# An antibody Fv against an Oceanithermus antitoxin domain

The starting design is an antibody Fv modelled against the C-terminal end of an Antitoxin Xre/MbcA/ParS-like toxin-binding domain-containing protein from Oceanithermus. All structures and binding changes here come from computation, with nothing measured.

Target: MLTPVKELRSKRGRYDTRRIADYLGIPLKQVAEATRVSRQLLYQHPDAPKAQARAAAIERIIADLQTLYGSPEAVRAWMKTPAPVFGDQTAWEMIRLEPQGLEAVEAYVENLKEGNP

Starting design: VH: EVQLQESGPSLVKPSQTLSLTCSVTGDSITSGSLSWIRKFPGNKLEYMGYISKNGFTVYHPSLKSRISITRDTSKNQYYLQLNSVTTEDTATYYCASGKRNVWGAGTTVTVSS VL: DIVLTQSPATLSVTPGDSVSLSCRASQSVSRLLHWYQQKSHESPRLLIKYASERLSGIPSRFSGSGSGTDFTLSINSVETEDFGMYFCQQSSLQPYTFGGGTKLEIK

Here is the predicted structure of the unmutated complex.
């Protein structure tokens, strides 16, 4: 229903990391960690090309979770609640800190979308 | 048409390893994830775990120490290993894919001396 | 673990009756609740995903409703092929869990 990807985009159509930070209620430095770029780069250029691939993946995760859980509050809680499946880390910590964490969270959310079993 | 078919032994002795194969026809296994589910006598279903299309696994915490879900993309097969089985592991085992909306027919495994 | 409690355990009806099957979760699962049918000697078949989304090929007499902790599967005018077991399953929190099932049987 909603097209949540649009509210996370700059006017040039690129993903805007400040809007991701605002949506999730987190500091921009954590988005820099998650997108594998310096905080200074994102401060100056929140839609920097170097951040785009991982920003796109994060935005897809957010959009999918909004569809599944129905509200921004539920999505934020999901991203920030420790879970045994992530070794008692949060999904957001996995994305930021683990070398394959973004891919692991993507795979987990894709499984949720498949209707499970 | 996508089909899943479980295969493996119908009788396993306690303390041995249960090994099952899920063979997939009609689609590449790289296109989606695969789950293993078992149904105990008395109609209780247990979600055992899954392997994602990218190879990431998620296991039921009670099975984590003795379960392994793997795949071989060249054979288009998935595998379940369950170590150190007891009579409580007697069940019908299914492989299932949510994306493909299909379950295998199931294979009944009895753990008995 | 999230416990799913299905009621009644057994529901005896005559073809043509309309029925409702209940699934109650021990904590909120949002809309991440799915319904399966399993007939004798068959594998489970997904009927409804995400509480209310009927899968393609499932007869319109099946419908699902609910959110949070209380969910209902409704069957309007039960047909003879509908007899069997019905399970709910949640995918909100690992480990994913199933309910204990409701047996729909002929009276």

Numbering is sequential along each chain, and binder residues are marked VH or VL. CDR-H2 lies along the target helix carrying Ala104, Ala107 and Tyr108, while VL covers target Leu68 and Tyr69. The target's tail, ending in Asn116 and Pro117, tucks between VH and VL. Each variant is compared with the parent, the best design up to that point.

## The helix face and the interface rim

Provided VH Val58 is mutated to Phe, the binder's hold on the target is predicted to tighten. Valine touches target Val85 and Tyr108. The new ring rests against Tyr108, while VL Gln94 picks up Val85 and VL Tyr96 gains a hydrogen bond to Tyr108. A larger hydrophobic group probably fills this patch better, outweighing hydrogen bonds lost at the rim. This variant becomes the parent.

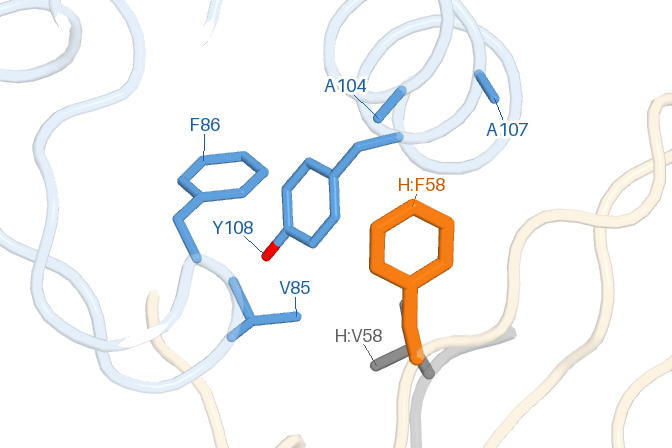
VH Val58 to Phe near target Val85 and Tyr108, with the old side chain gray, the new one orange and target residues blue. The close-ups each come from a single predicted structure, whose polar contacts are dashed; a bond that most other predictions lack is treated as absent in the text.

With VH Lys99 to Arg, predicted association seems to hold. Both side chains lie against target Glu114 and carry a positive charge, so the swap changes little chemically. Lysine stays.

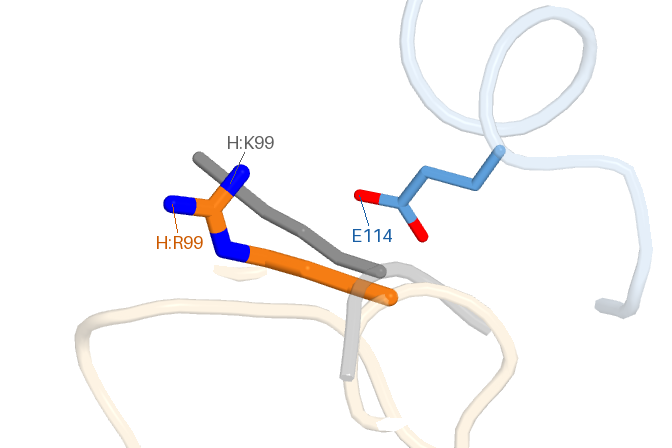
VH Lys99 to Arg beside target Glu114.

The binder bearing VL Arg31 to Leu underperforms the parent in the model. Neither residue makes a steady target contact here, so direct contacts don't explain the loss. Hydrogen bonds rearrange elsewhere, and the effect may be indirect.

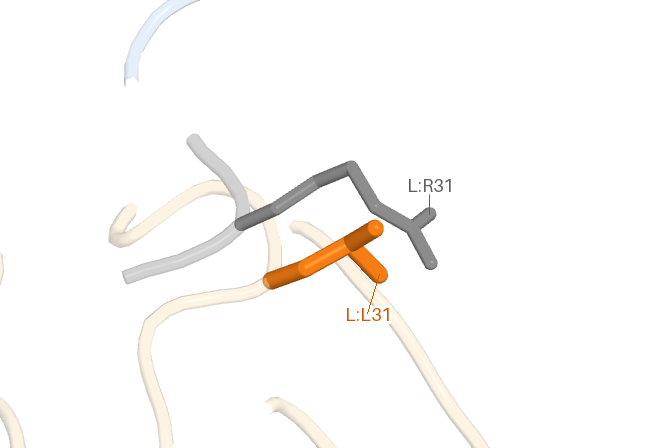
VL Arg31 to Leu, with no target residue near enough to draw.

If VH Phe58 becomes Tyr, the predicted hold loosens. The ring trades target Tyr108 for Val85, and VL Gln94 loses its own contact with Val85. The added hydroxyl finds no hydrogen bond on the target and may sit poorly in this hydrophobic patch.

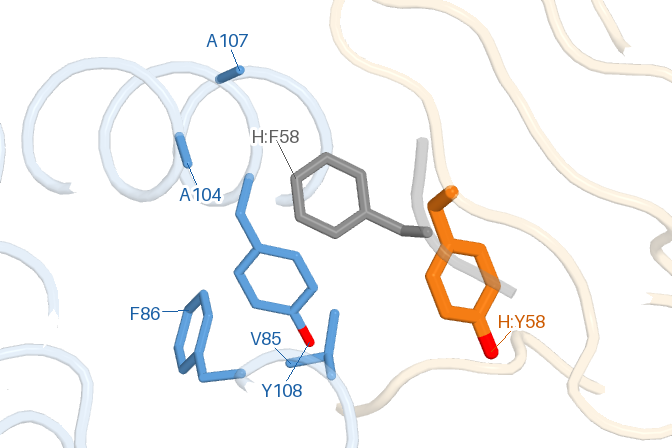
VH Phe58 to Tyr near target Val85 and Tyr108.

## Around the target's tail

With VL Tyr96 to Met, modelled association seems to deteriorate. Tyrosine hydrogen-bonds to target Tyr108 and leans on Asn116, whereas methionine only grazes Asn111, Asn116 and Pro117. A flexible chain is probably a poor substitute for a broad, rigid ring here.

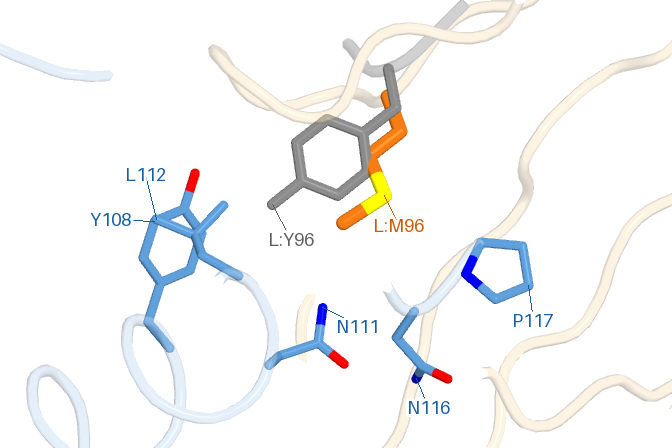
VL Tyr96 to Met among target Tyr108, Asn111, Asn116 and Pro117.

The binder bearing VL Tyr50 to Phe is predicted to outperform the parent. Phenylalanine keeps the contacts with target Leu68, Lys113 and Gly115 but gives up hydrogen bonds to the backbone of Leu112, Lys113 and Gly115. Burying a hydroxyl means stripping away its water, and those bonds may not repay the cost. The parent now carries both VH Phe58 and VL Phe50.

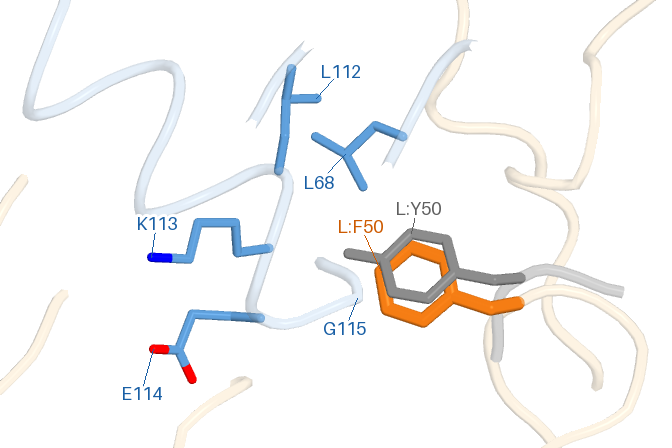
VL Tyr50 to Phe against target Leu68, Lys113 and Gly115.

When VH Lys99 to Arg is tried on this new parent, the computed grip stays about the same. The contact with target Glu114 persists, and the backbone of VH Arg99 adds a hydrogen bond to it. That brings no clear benefit, so lysine is kept.

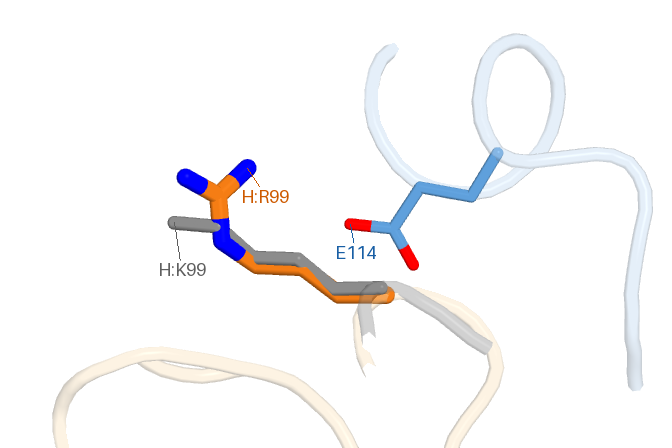
VH Lys99 to Arg next to target Glu114.

With VH Ala96 to Leu, predicted association looks unchanged. Leucine meets target Pro117 as alanine does, and VL Gln89 gains a contact with that proline while VH Trp103 loses one. The extra bulk appears to reshuffle the pocket without improving it.

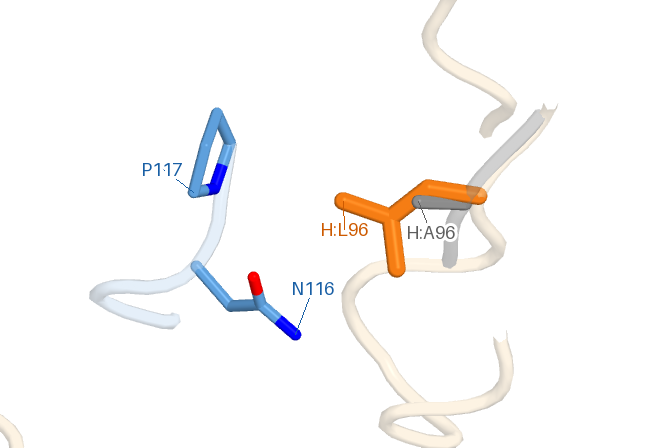
VH Ala96 to Leu near target Asn116 and Pro117.

A binder with VL Phe50 to Lys is expected to fall behind the parent. Lysine hydrogen-bonds to the backbone of target Lys113 but loses the ring's packing against Leu68, Lys113 and Gly115. Together with the tyrosine result, this suggests that nonpolar surface matters more here than hydrogen bonding.

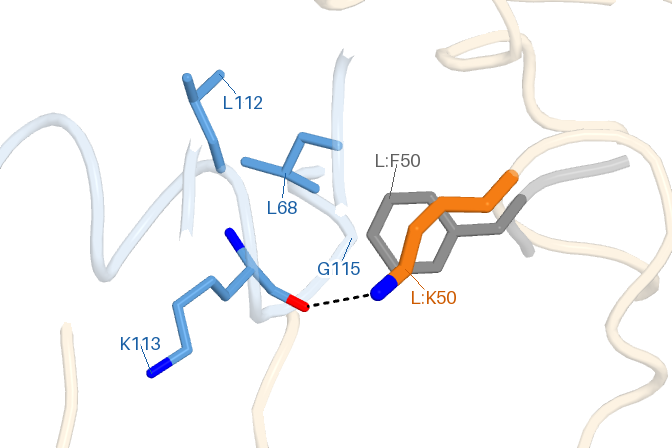
VL Phe50 to Lys near target Leu68, Lys113 and Gly115.

## Along the helix from Gln100 to Tyr108

Once VL Gln94 is mutated to Glu, the predicted hold loosens sharply. Both residues touch target Val85 and Tyr108 and hydrogen-bond to Tyr108, so the contacts alone give no reason. Since their shapes nearly match, the likely cause is a negative charge pressed against a largely nonpolar patch.

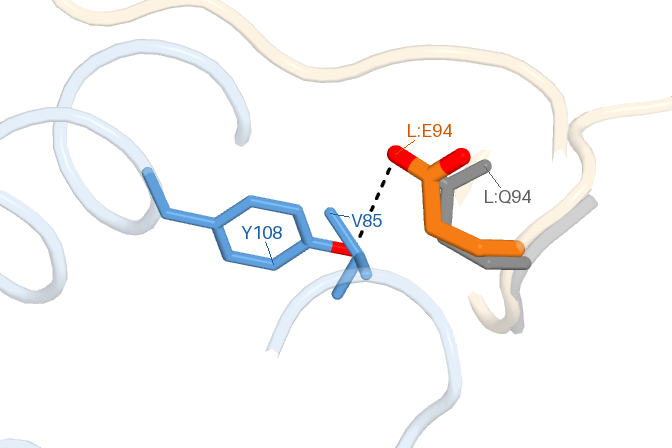
VL Gln94 to Glu beside target Val85 and Tyr108.

With VH Phe56 to Arg, modelled association deteriorates badly. The ring spans target Gln100, Glu103 and Ala104, but arginine keeps only Ala104 and forms no salt bridge with Glu103. VH Phe58 also loses Tyr108 and VL Gln94 loses Val85, which suggests that the ring helps seat this whole side of the interface.

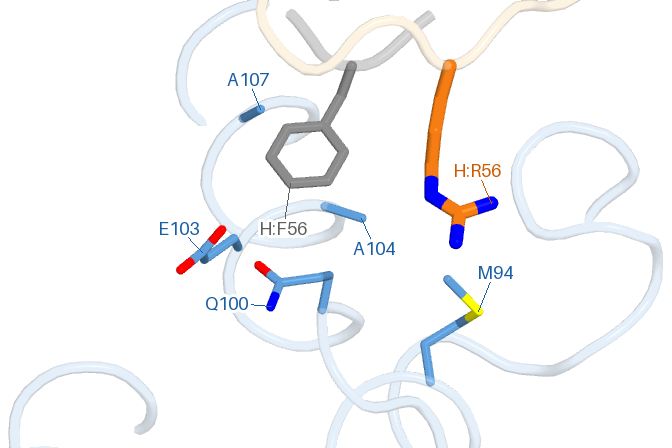
VH Phe56 to Arg over target Gln100, Glu103 and Ala104.

## The VH–VL cleft

The binder bearing VH Ser35 to Tyr performs like the parent in the model. Serine touches target Pro117, and tyrosine reaches Asn116 too, while a salt bridge appears between VH Lys53 and target Glu110. There seems to be room for a ring but no net reward, so serine remains.

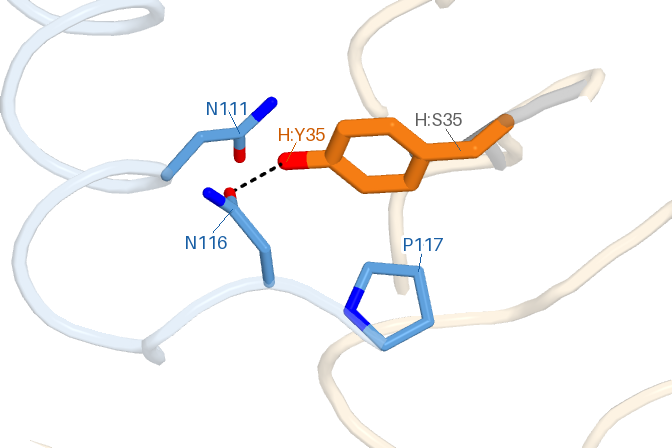
VH Ser35 to Tyr near target Asn116 and Pro117.

If VL Tyr96 becomes Phe, the predicted hold is maintained. The hydrogen bond to target Tyr108 goes, but the ring stays against Asn116 and also meets Leu112. Set beside the methionine variant, this points to the ring as the useful part. The parent keeps tyrosine.

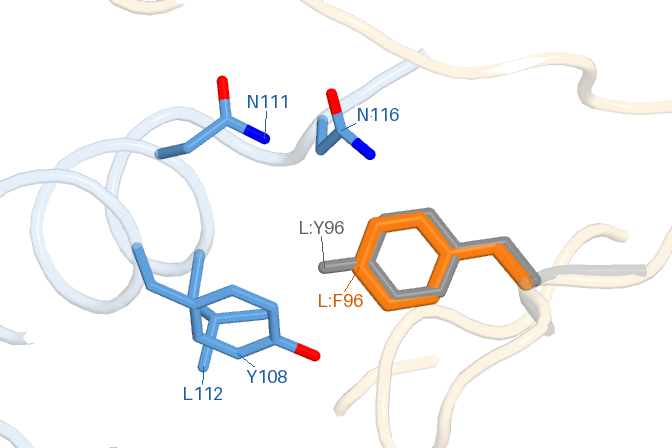
VL Tyr96 to Phe among target Tyr108, Leu112 and Asn116.

With VH Ala96 to Val, computed association again seems to hold. Valine only brushes target Pro117, which alanine contacts more closely, and VH Trp103 loses the proline as it does with leucine. Neither larger side chain earns a place.

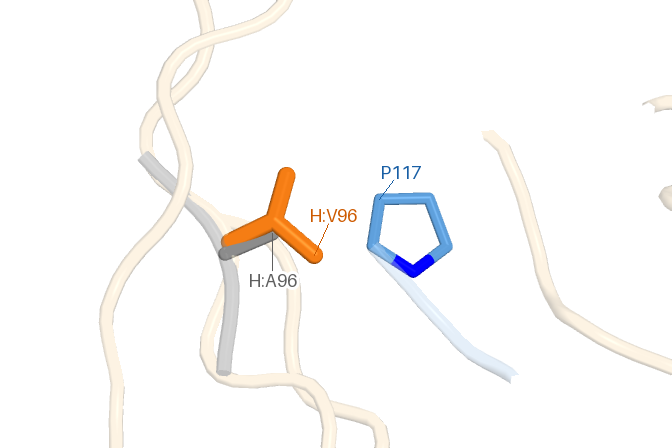
VH Ala96 to Val beside target Pro117.

The binder bearing VL Ser91 to Asn is predicted to match the parent. Serine only skims target Tyr69, Leu112 and Asn116. Asparagine fits against Leu112 and Asn116 and hydrogen-bonds to the Leu112 backbone. The cost of burying its amide may cancel those gains, and serine stays.

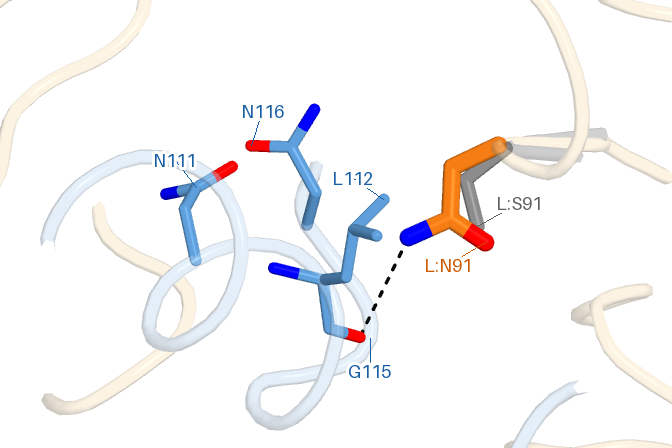
VL Ser91 to Asn near target Leu112 and Asn116.

## CDR-H2 against the helix

When VH Phe58 is mutated to Glu, the hold is expected to weaken greatly. Glutamate still reaches target Val85 and Tyr108, as the ring does in this parent, but it brings a carboxylate with no charged partner. As at VL 94, this patch appears to penalize negative charge.

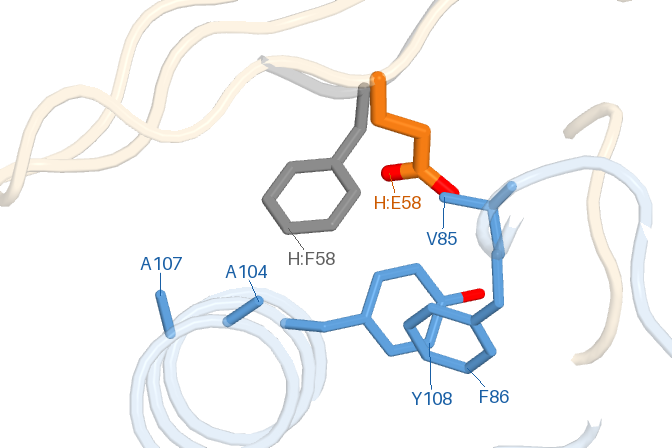
VH Phe58 to Glu against target Val85 and Tyr108.

With VH Ser52 to Tyr, predicted association falls off steeply. Serine scarcely reaches target Ala107, while tyrosine presses on Ala107 and Glu110, and VH Ser33 loses its hydrogen bond to target Asn111. The ring is probably too large for the gap and disturbs the fit against the helix.

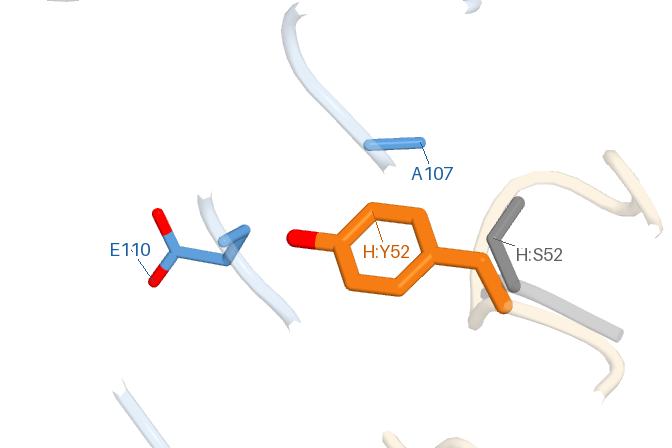
VH Ser52 to Tyr near target Ala107 and Glu110.

## What this target wants from a binder

The best design overall carries VH Val58 to Phe and VL Tyr50 to Phe. It is predicted to bind far better than the start, with a confidently modelled interface.

Final design: VH: EVQLQESGPSLVKPSQTLSLTCSVTGDSITSGSLSWIRKFPGNKLEYMGYISKNGFTFYHPSLKSRISITRDTSKNQYYLQLNSVTTEDTATYYCASGKRNVWGAGTTVTVSS VL: DIVLTQSPATLSVTPGDSVSLSCRASQSVSRLLHWYQQKSHESPRLLIKFASERLSGIPSRFSGSGSGTDFTLSINSVETEDFGMYFCQQSSLQPYTFGGGTKLEIK

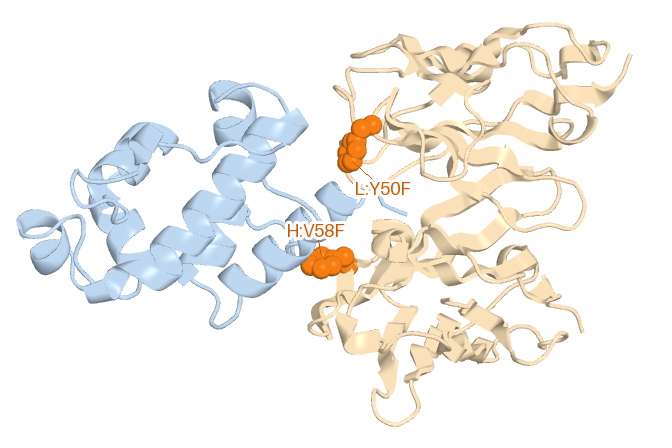
The final complex, with the target pale blue, the binder pale orange and the side chains that differ from the start as orange spheres.

The predictions favor aromatic rings at the positions that carry the interface. Phenylalanine does best of the residues tried at VH 58, against target Val85 and Tyr108, and at VL 50, against target Leu68, Lys113 and Gly115. They also favor keeping VH Phe56 on the helix, either Tyr or Phe at VL 96 beside target Asn116, and neutral glutamine at VL 94. The tested swaps at VH 35, VH 96, VH 99 and VL 91, around the target's tail, are tolerated but add nothing clear.

The models disfavor negative charge near target Val85 and Tyr108, flexible or charged replacements for the rings, a hydroxyl on the ring at VH 58 or VL 50, and a bulky residue at VH 52. Leucine at VL 31 also does worse than arginine, for unclear reasons. Overall, well-fitted nonpolar surface is predicted to count for more here than extra hydrogen bonds.